# Designing a minibinder against a DUF6998 domain-containing protein

The target is a DUF6998 domain-containing protein from Alphaproteobacteria.

Target sequence: MIILPDPIKALYAAHIAMCKHFAHTGLTFTLDGKLVGDIGEAVVAEAFGITLCRQRTPGVDGHAVDGRSVQIKATGLAKAGPAFTPGEGIADHLIFVRIDFAAGNATVLYNGPEAPVRRLLPAIWSGTKVVRLAQVLITDATVSNERRLLRVR

Starting binder: SLKEQEWNYRAQKGRAALEDDGDDEEFDGEGATENDAYQFYKEREEAAKNLSPEQRAEREAKRQVRVAELKKQAEAVLREDGVPEQFIAKFFSQ

All structures and outcomes here are computed rather than measured, so real binding may differ.

## Asp23Pro

Q: What happens when binder loop residue Asp23 becomes proline?

A: Predicted binding is about the same, so the starting design stays. Asp23 only grazes target Lys79, whereas Pro23 hydrogen-bonds through its backbone to target Arg132. Binder Ala32 and Glu34 lose backbone bonds to target Thr128, which may offset the gain.

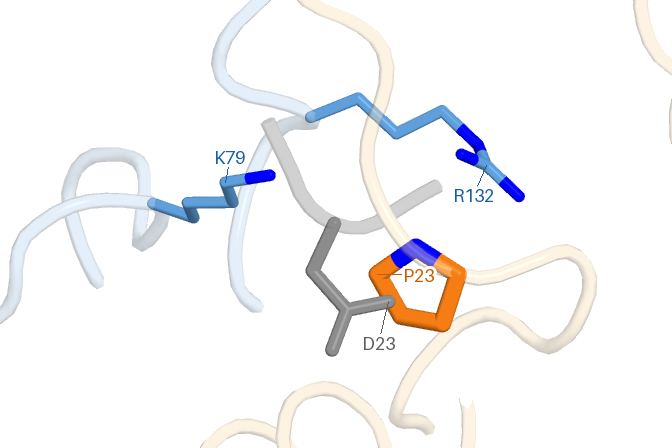
Asp23Pro near target Lys79 and Arg132, with the old side chain gray, the new one orange and target residues blue. These views use one predicted model apiece and draw its polar contacts as dashes; the discussion ignores those that don't recur across predictions.

## Arg10Phe, Glu30Ser, Gly31Gln and Glu34Asp

Q: How do these edits across helix 1, the loop and helix 2 fare?

A: Predicted binding is much weaker, and no reliable complex emerges. Binder Arg10 originally hydrogen-bonds to the backbone of target Ala141 and Thr142, which a phenylalanine ring cannot do. That is a plausible cause, though the other edits, near target residues 126–128, may contribute.

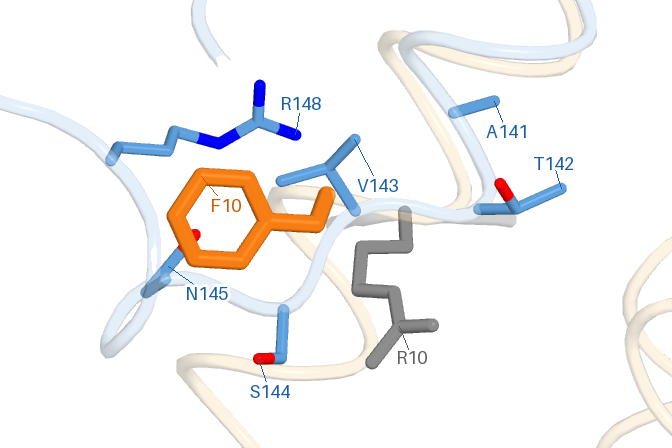
Arg10Phe laid onto the earlier pose, beside target Ala141, Thr142 and Ser144.

## Leu78Ala

Q: What does shortening Leu78 in binder helix 3 do?

A: It is expected to hurt, and the binder's placement becomes uncertain. Leucine rests against target Thr142, and alanine is probably too short to supply the same packing.

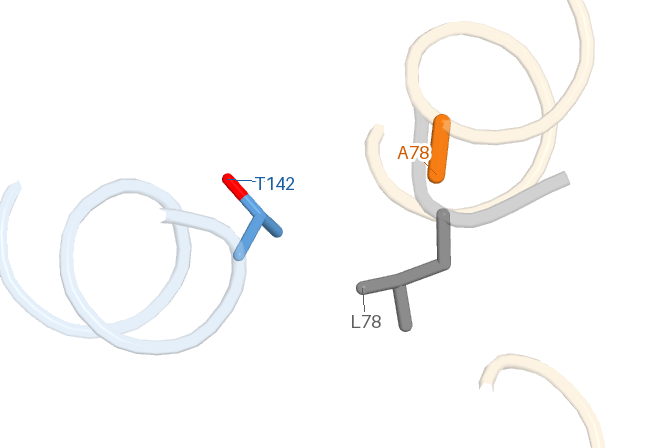
Leu78Ala laid onto the earlier pose, beside target Thr142.

## Arg10Glu

Q: What follows from reversing the charge at binder position 10?

A: Predicted binding is far weaker, with no dependable pose. Target Ala141 and Thr142 lie at the end of a helix, where exposed backbone carbonyls suit a positive hydrogen-bond donor. Glutamate, like phenylalanine, cannot fill that role, which likely explains the loss.

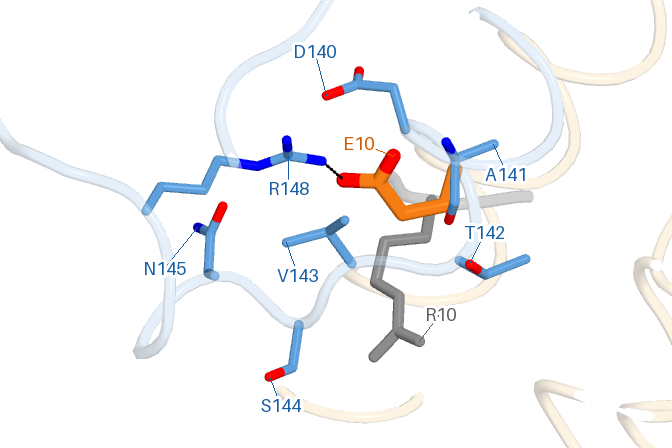
Arg10Glu near target Asp140, Ala141, Thr142 and Arg148.

## Glu26Leu, Thr33Val, Ala74Leu and Phe92Trp

Q: What is the effect of these hydrophobic edits in the loop and helices 3 and 4?

A: They are expected to hurt badly, leaving the complex unresolved. Leucine cannot keep binder Glu26's salt bridge to target Arg132, while the other positions have little or no target contact beforehand. No single edit can be blamed.

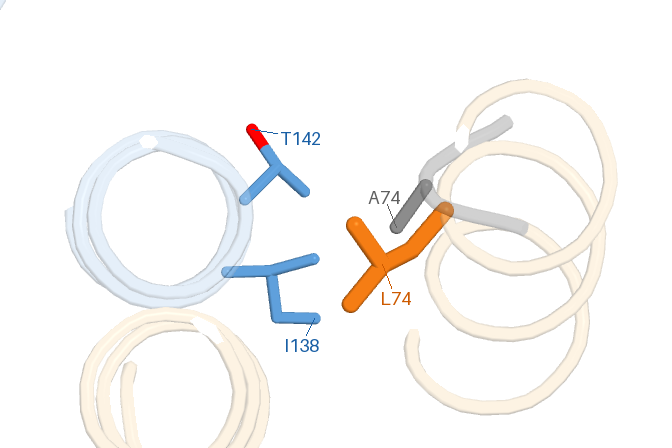
Ala74Leu laid onto the earlier pose, near target Ile138 and Thr142.

## Ala37Val

Q: How does a branched side chain do at position 37 of binder helix 2?

A: Predicted binding is weaker, and the model settles on no clear arrangement. Alanine just brushes target Thr128 and Val130. Valine may crowd them or suit the helix less well.

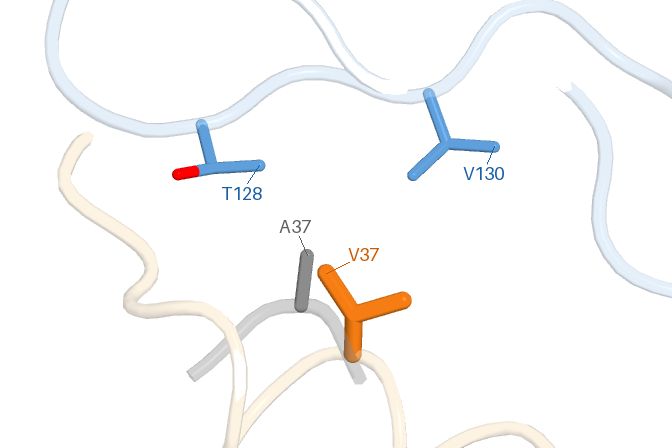
Ala37Val near target Thr128 and Val130.

## Asn35His

Q: What does histidine do in place of Asn35 in binder helix 2?

A: Predicted binding is much stronger, making this the best design so far. Asparagine hardly reaches target Asp32, but the histidine ring hydrogen-bonds to it. Binder Gln73 also gains hydrogen bonds to target Gln135 and Thr139, so the benefit may reflect a wider adjustment of the interface.

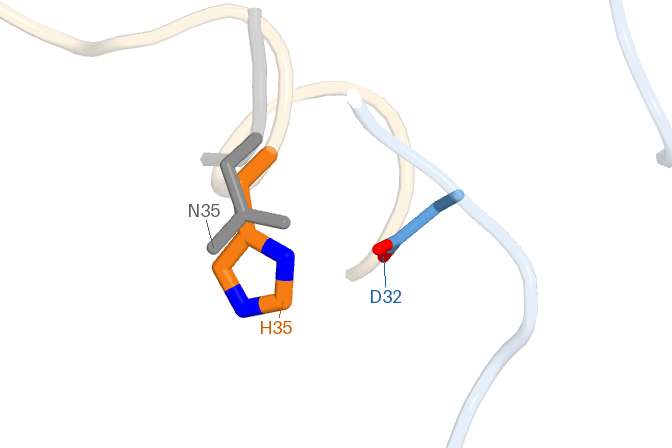
Asn35His beside target Asp32.

## Gly22Gln, Asp23Glu, His35Tyr and Val77Trp

Q: What comes of pairing these loop edits with larger rings in helices 2 and 3?

A: The combination is expected to hurt. Binder Tyr35 loses the hydrogen bond to target Asp32, and Trp77 trades contact with target Thr142 for Arg119. In the loop, Gln22 finds no lasting partner, while Glu23's backbone bonds to target Arg132. Their separate effects are unknown.

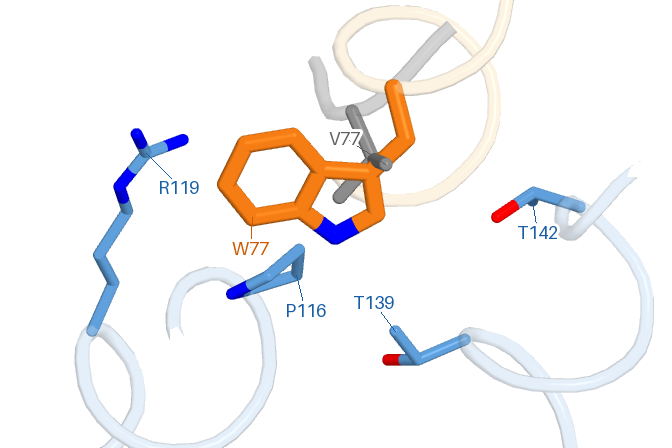
Val77Trp among target Pro116, Arg119, Thr139 and Thr142.

## Asp23Pro with His35 present

Q: How does the loop proline fare in the best design so far?

A: Predicted binding is much weaker. Binder Pro23 again makes a backbone bond to target Arg132, but Gln73 loses its bonds to target Gln135 and Thr139. The proline's effect appears to depend on the rest of the binder.

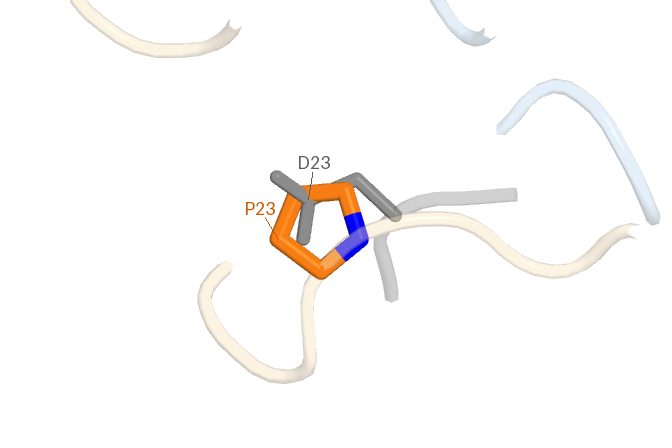
Asp23Pro, with no target residue close enough to be drawn.

## Lys13Arg, Glu45Val, Leu70His and Glu80Asp

Q: What do these edits across the binder's first three helices do?

A: They weaken predicted binding. Arg13 keeps the salt bridge to target Asp140, and His70 swaps packing against target Ala134 for a hydrogen bond to Gln135. Val45 loses a bond to the target's Lys79 backbone, and the shorter Asp80 gives up a salt bridge to target Arg119. Those losses may outweigh the gain.

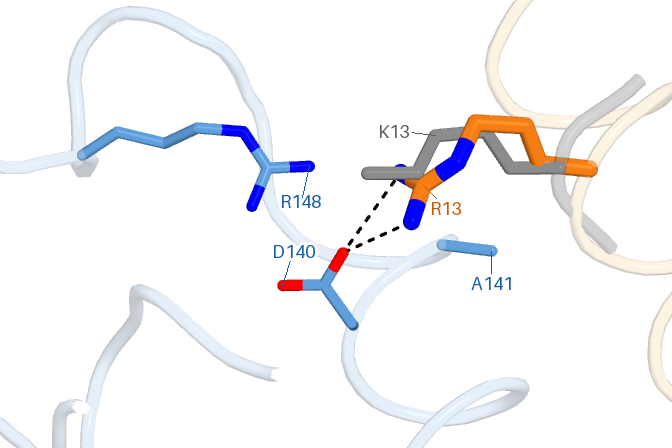
Lys13Arg near target Asp140, Ala141 and Arg148.

## Gly14Leu, Asp23Pro, Glu75Arg and Asp81Met

Q: What happens when the loop proline comes with edits in helices 1 and 3?

A: Predicted binding is stronger, and all these edits join the best design so far. Binder Leu14 lies against target Ile138 and Ala141, a nonpolar surface that glycine scarcely reaches. Pro23 makes its backbone bond to target Arg132, Arg75 has no stable target partner, and Met81 skims target Ala141. Leucine is a plausible contributor, but this variant does not isolate it.

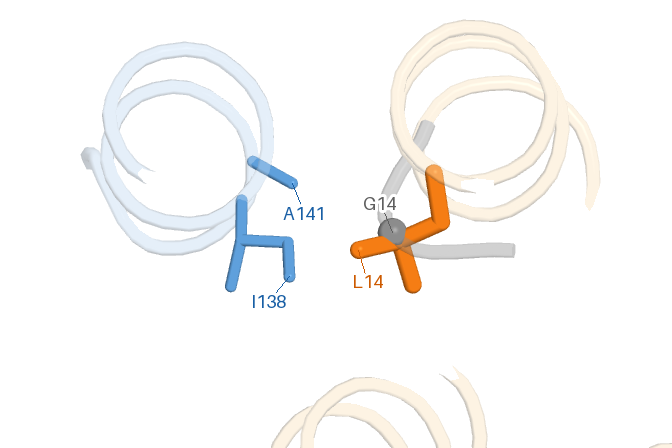
Gly14Leu beside target Ile138 and Ala141.

## Lys13Asp, Ala17Val, Asp21Glu and Glu34Met

Q: How does the binder respond to these edits from helix 1 to helix 2?

A: Predicted binding drops sharply, and no trustworthy pose remains. Binder Lys13's salt bridge to target Asp140 would give way to repulsion between acids. Valine also adds bulk where Ala17 meets target Ala134, Leu137 and Ile138. Either could matter, as could the edits facing target Lys79 and Thr128.

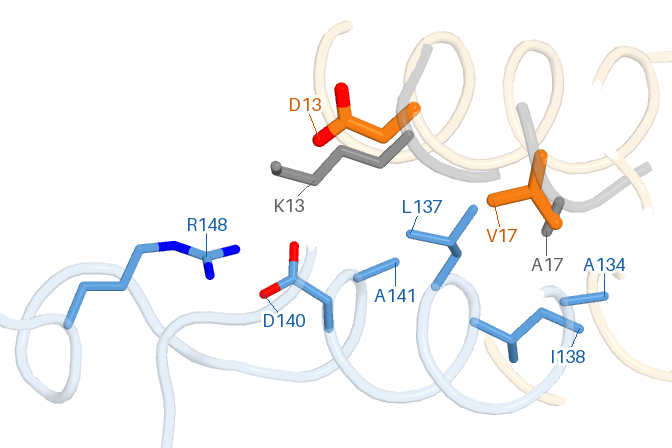
Ala17Val and Lys13Asp near target Ala134, Leu137, Ile138 and Asp140.

## His35Asp

Q: What does an acid do at binder position 35?

A: Predicted binding hardly changes, and His35 stays. In the best design so far, histidine has no consistent target contact, and aspartate only grazes target Gly33. This suggests that the bond to target Asp32 is not essential here.

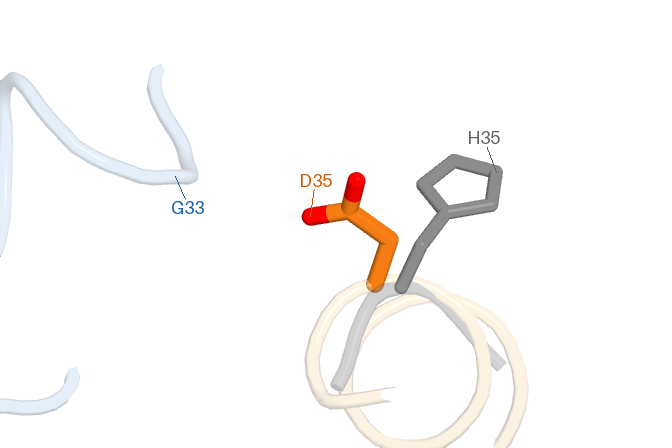
His35Asp near target Gly33.

## Ala74Ile

Q: What does isoleucine do at position 74 of binder helix 3?

A: It is expected to help, and the variant becomes the best design so far. Alanine makes no lasting target contact, whereas isoleucine reaches target Ile138, probably improving hydrophobic packing. Binder Tyr9 also gains a hydrogen bond to target Asp140. Leucine here belonged to an unfavorable variant, but its own effect was never isolated.

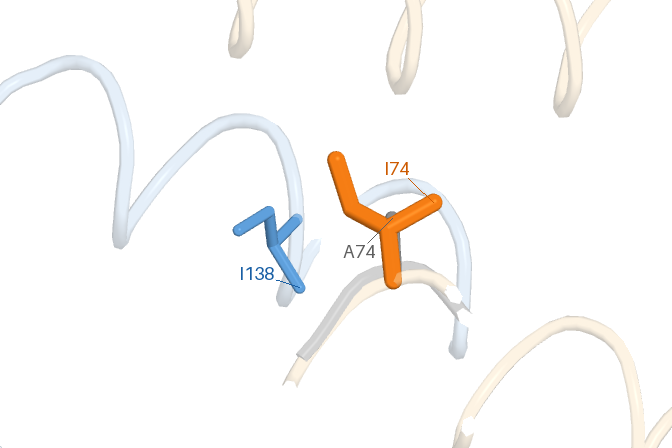
Ala74Ile beside target Ile138.

## Lys13Leu, Thr33Ser, Tyr38Asn and Glu45Asp

Q: What follows from these edits in helix 1, the loop and helix 2?

A: Predicted binding is weaker. Binder Leu13 still touches target Asp140 but loses the salt bridge, along with bonds to the target's Val108 and Leu109 backbone. Asn38 lacks tyrosine's contacts with target Thr30 and Asp32. Asp45 trades backbone bonds for a salt bridge to target Lys79, and Ser33 changes little. The losses at 13 and 38 are likely suspects.

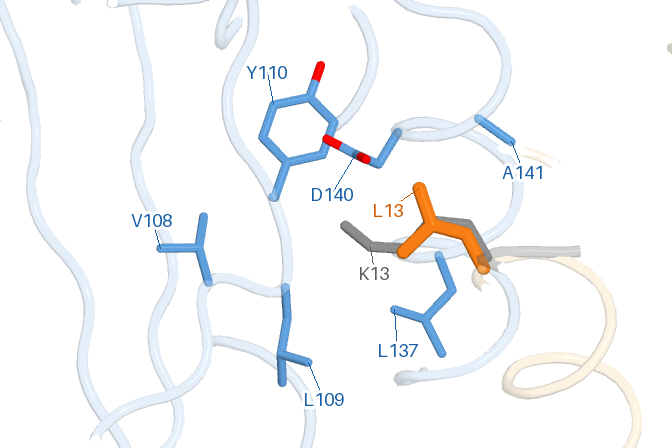
Lys13Leu near target Val108, Leu109, Asp140 and Ala141.

## Ala16Lys, Ala17Val, Glu26Asp and Leu70Ile

Q: How do these edits in helix 1, the loop and helix 3 fare?

A: They are expected to hurt considerably. Binder Val17 adds contact with target Leu137, Asp26 forms a salt bridge to target Arg132, Ile70 stays against target Ala134, and Lys16 finds no partner. Binder Tyr9 loses its hold on target Asp140 and Arg148, but the contacts do not clearly explain so large a drop.

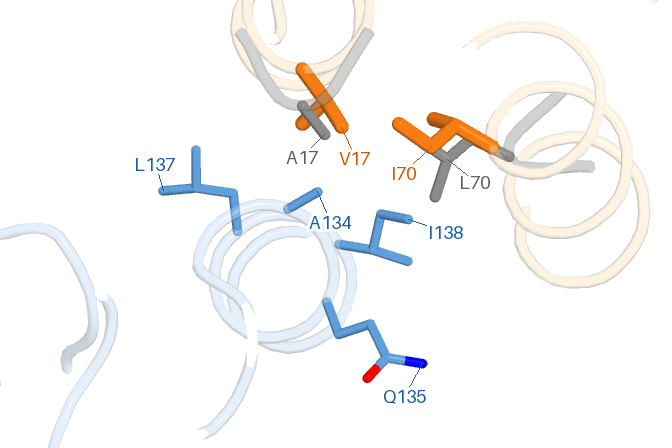
Ala17Val and Leu70Ile near target Ala134, Gln135, Leu137 and Ile138.

## Leu14Phe

Q: What does an aromatic ring do at position 14 of binder helix 1?

A: Predicted binding is essentially unchanged, so Leu14 stays. Both side chains cover target Ile138 and Ala141, suggesting that this surface accepts either hydrophobic shape.

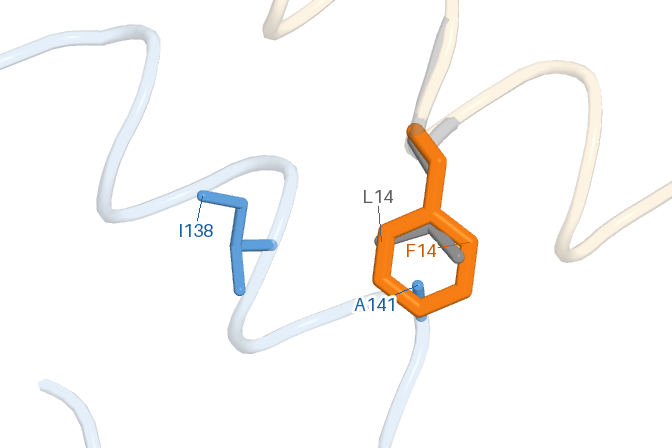
Leu14Phe beside target Ile138 and Ala141.

## Ala17Trp

Q: What happens with tryptophan at position 17 of binder helix 1?

A: Predicted binding is far weaker, and the binder cannot be placed reliably. Alanine sits against target Ala134 and Ile138, probably leaving no room for a large ring. Both Val17 variants also fared poorly, consistent with a tight space.

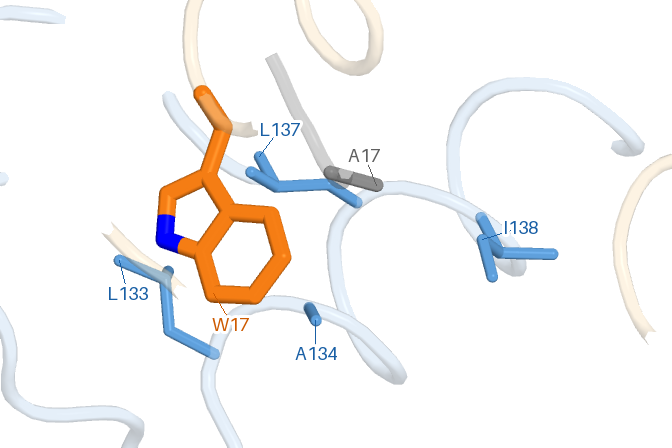
Ala17Trp laid onto the earlier pose, near target Ala134, Leu137 and Ile138.

## What the predictions favor

The best design overall carries Gly14Leu, Asp23Pro, Asn35His, Ala74Ile, Glu75Arg and Asp81Met. Its predicted binding is much stronger than the starting binder's, and its interface is modelled with confidence.

Final binder: SLKEQEWNYRAQKLRAALEDDGPDEEFDGEGATEHDAYQFYKEREEAAKNLSPEQRAEREAKRQVRVAELKKQIRAVLREMGVPEQFIAKFFSQ

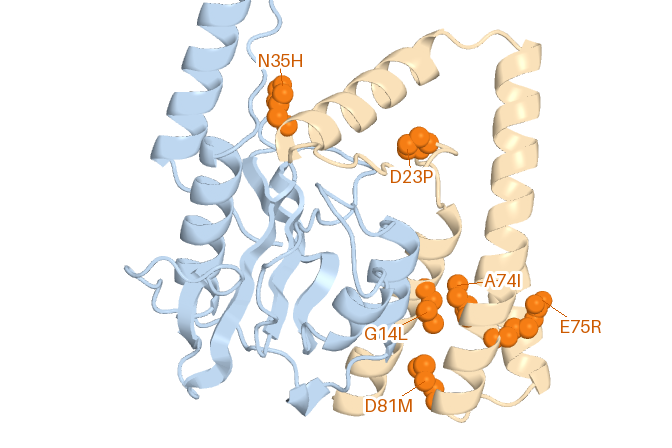
The final complex, with the target pale blue, the binder pale orange and side chains that differ from the start as orange spheres.

The predictions favor hydrophobic cover for the target helix bearing Ala134, Ile138 and Ala141: leucine or phenylalanine at binder position 14, isoleucine at 74 and a small alanine at 17. Beside this patch, they favor binder Arg10 for the backbone at the helix end and Lys13 for target Asp140.

On binder helix 2, Tyr38 and Glu45 engage the target's Leu77–Lys79 loop, although neither was edited alone. Histidine at 35 is favored over the starting asparagine, and aspartate does about as well in a later design. The binder loop meets target Thr128 and Arg132, with Pro23 tolerated only in some backgrounds.

The predictions argue against an acid at binder position 10, extra bulk at 17 or 37, and shortening Leu78. Less certainly, they disfavor losing the positive charge at 13.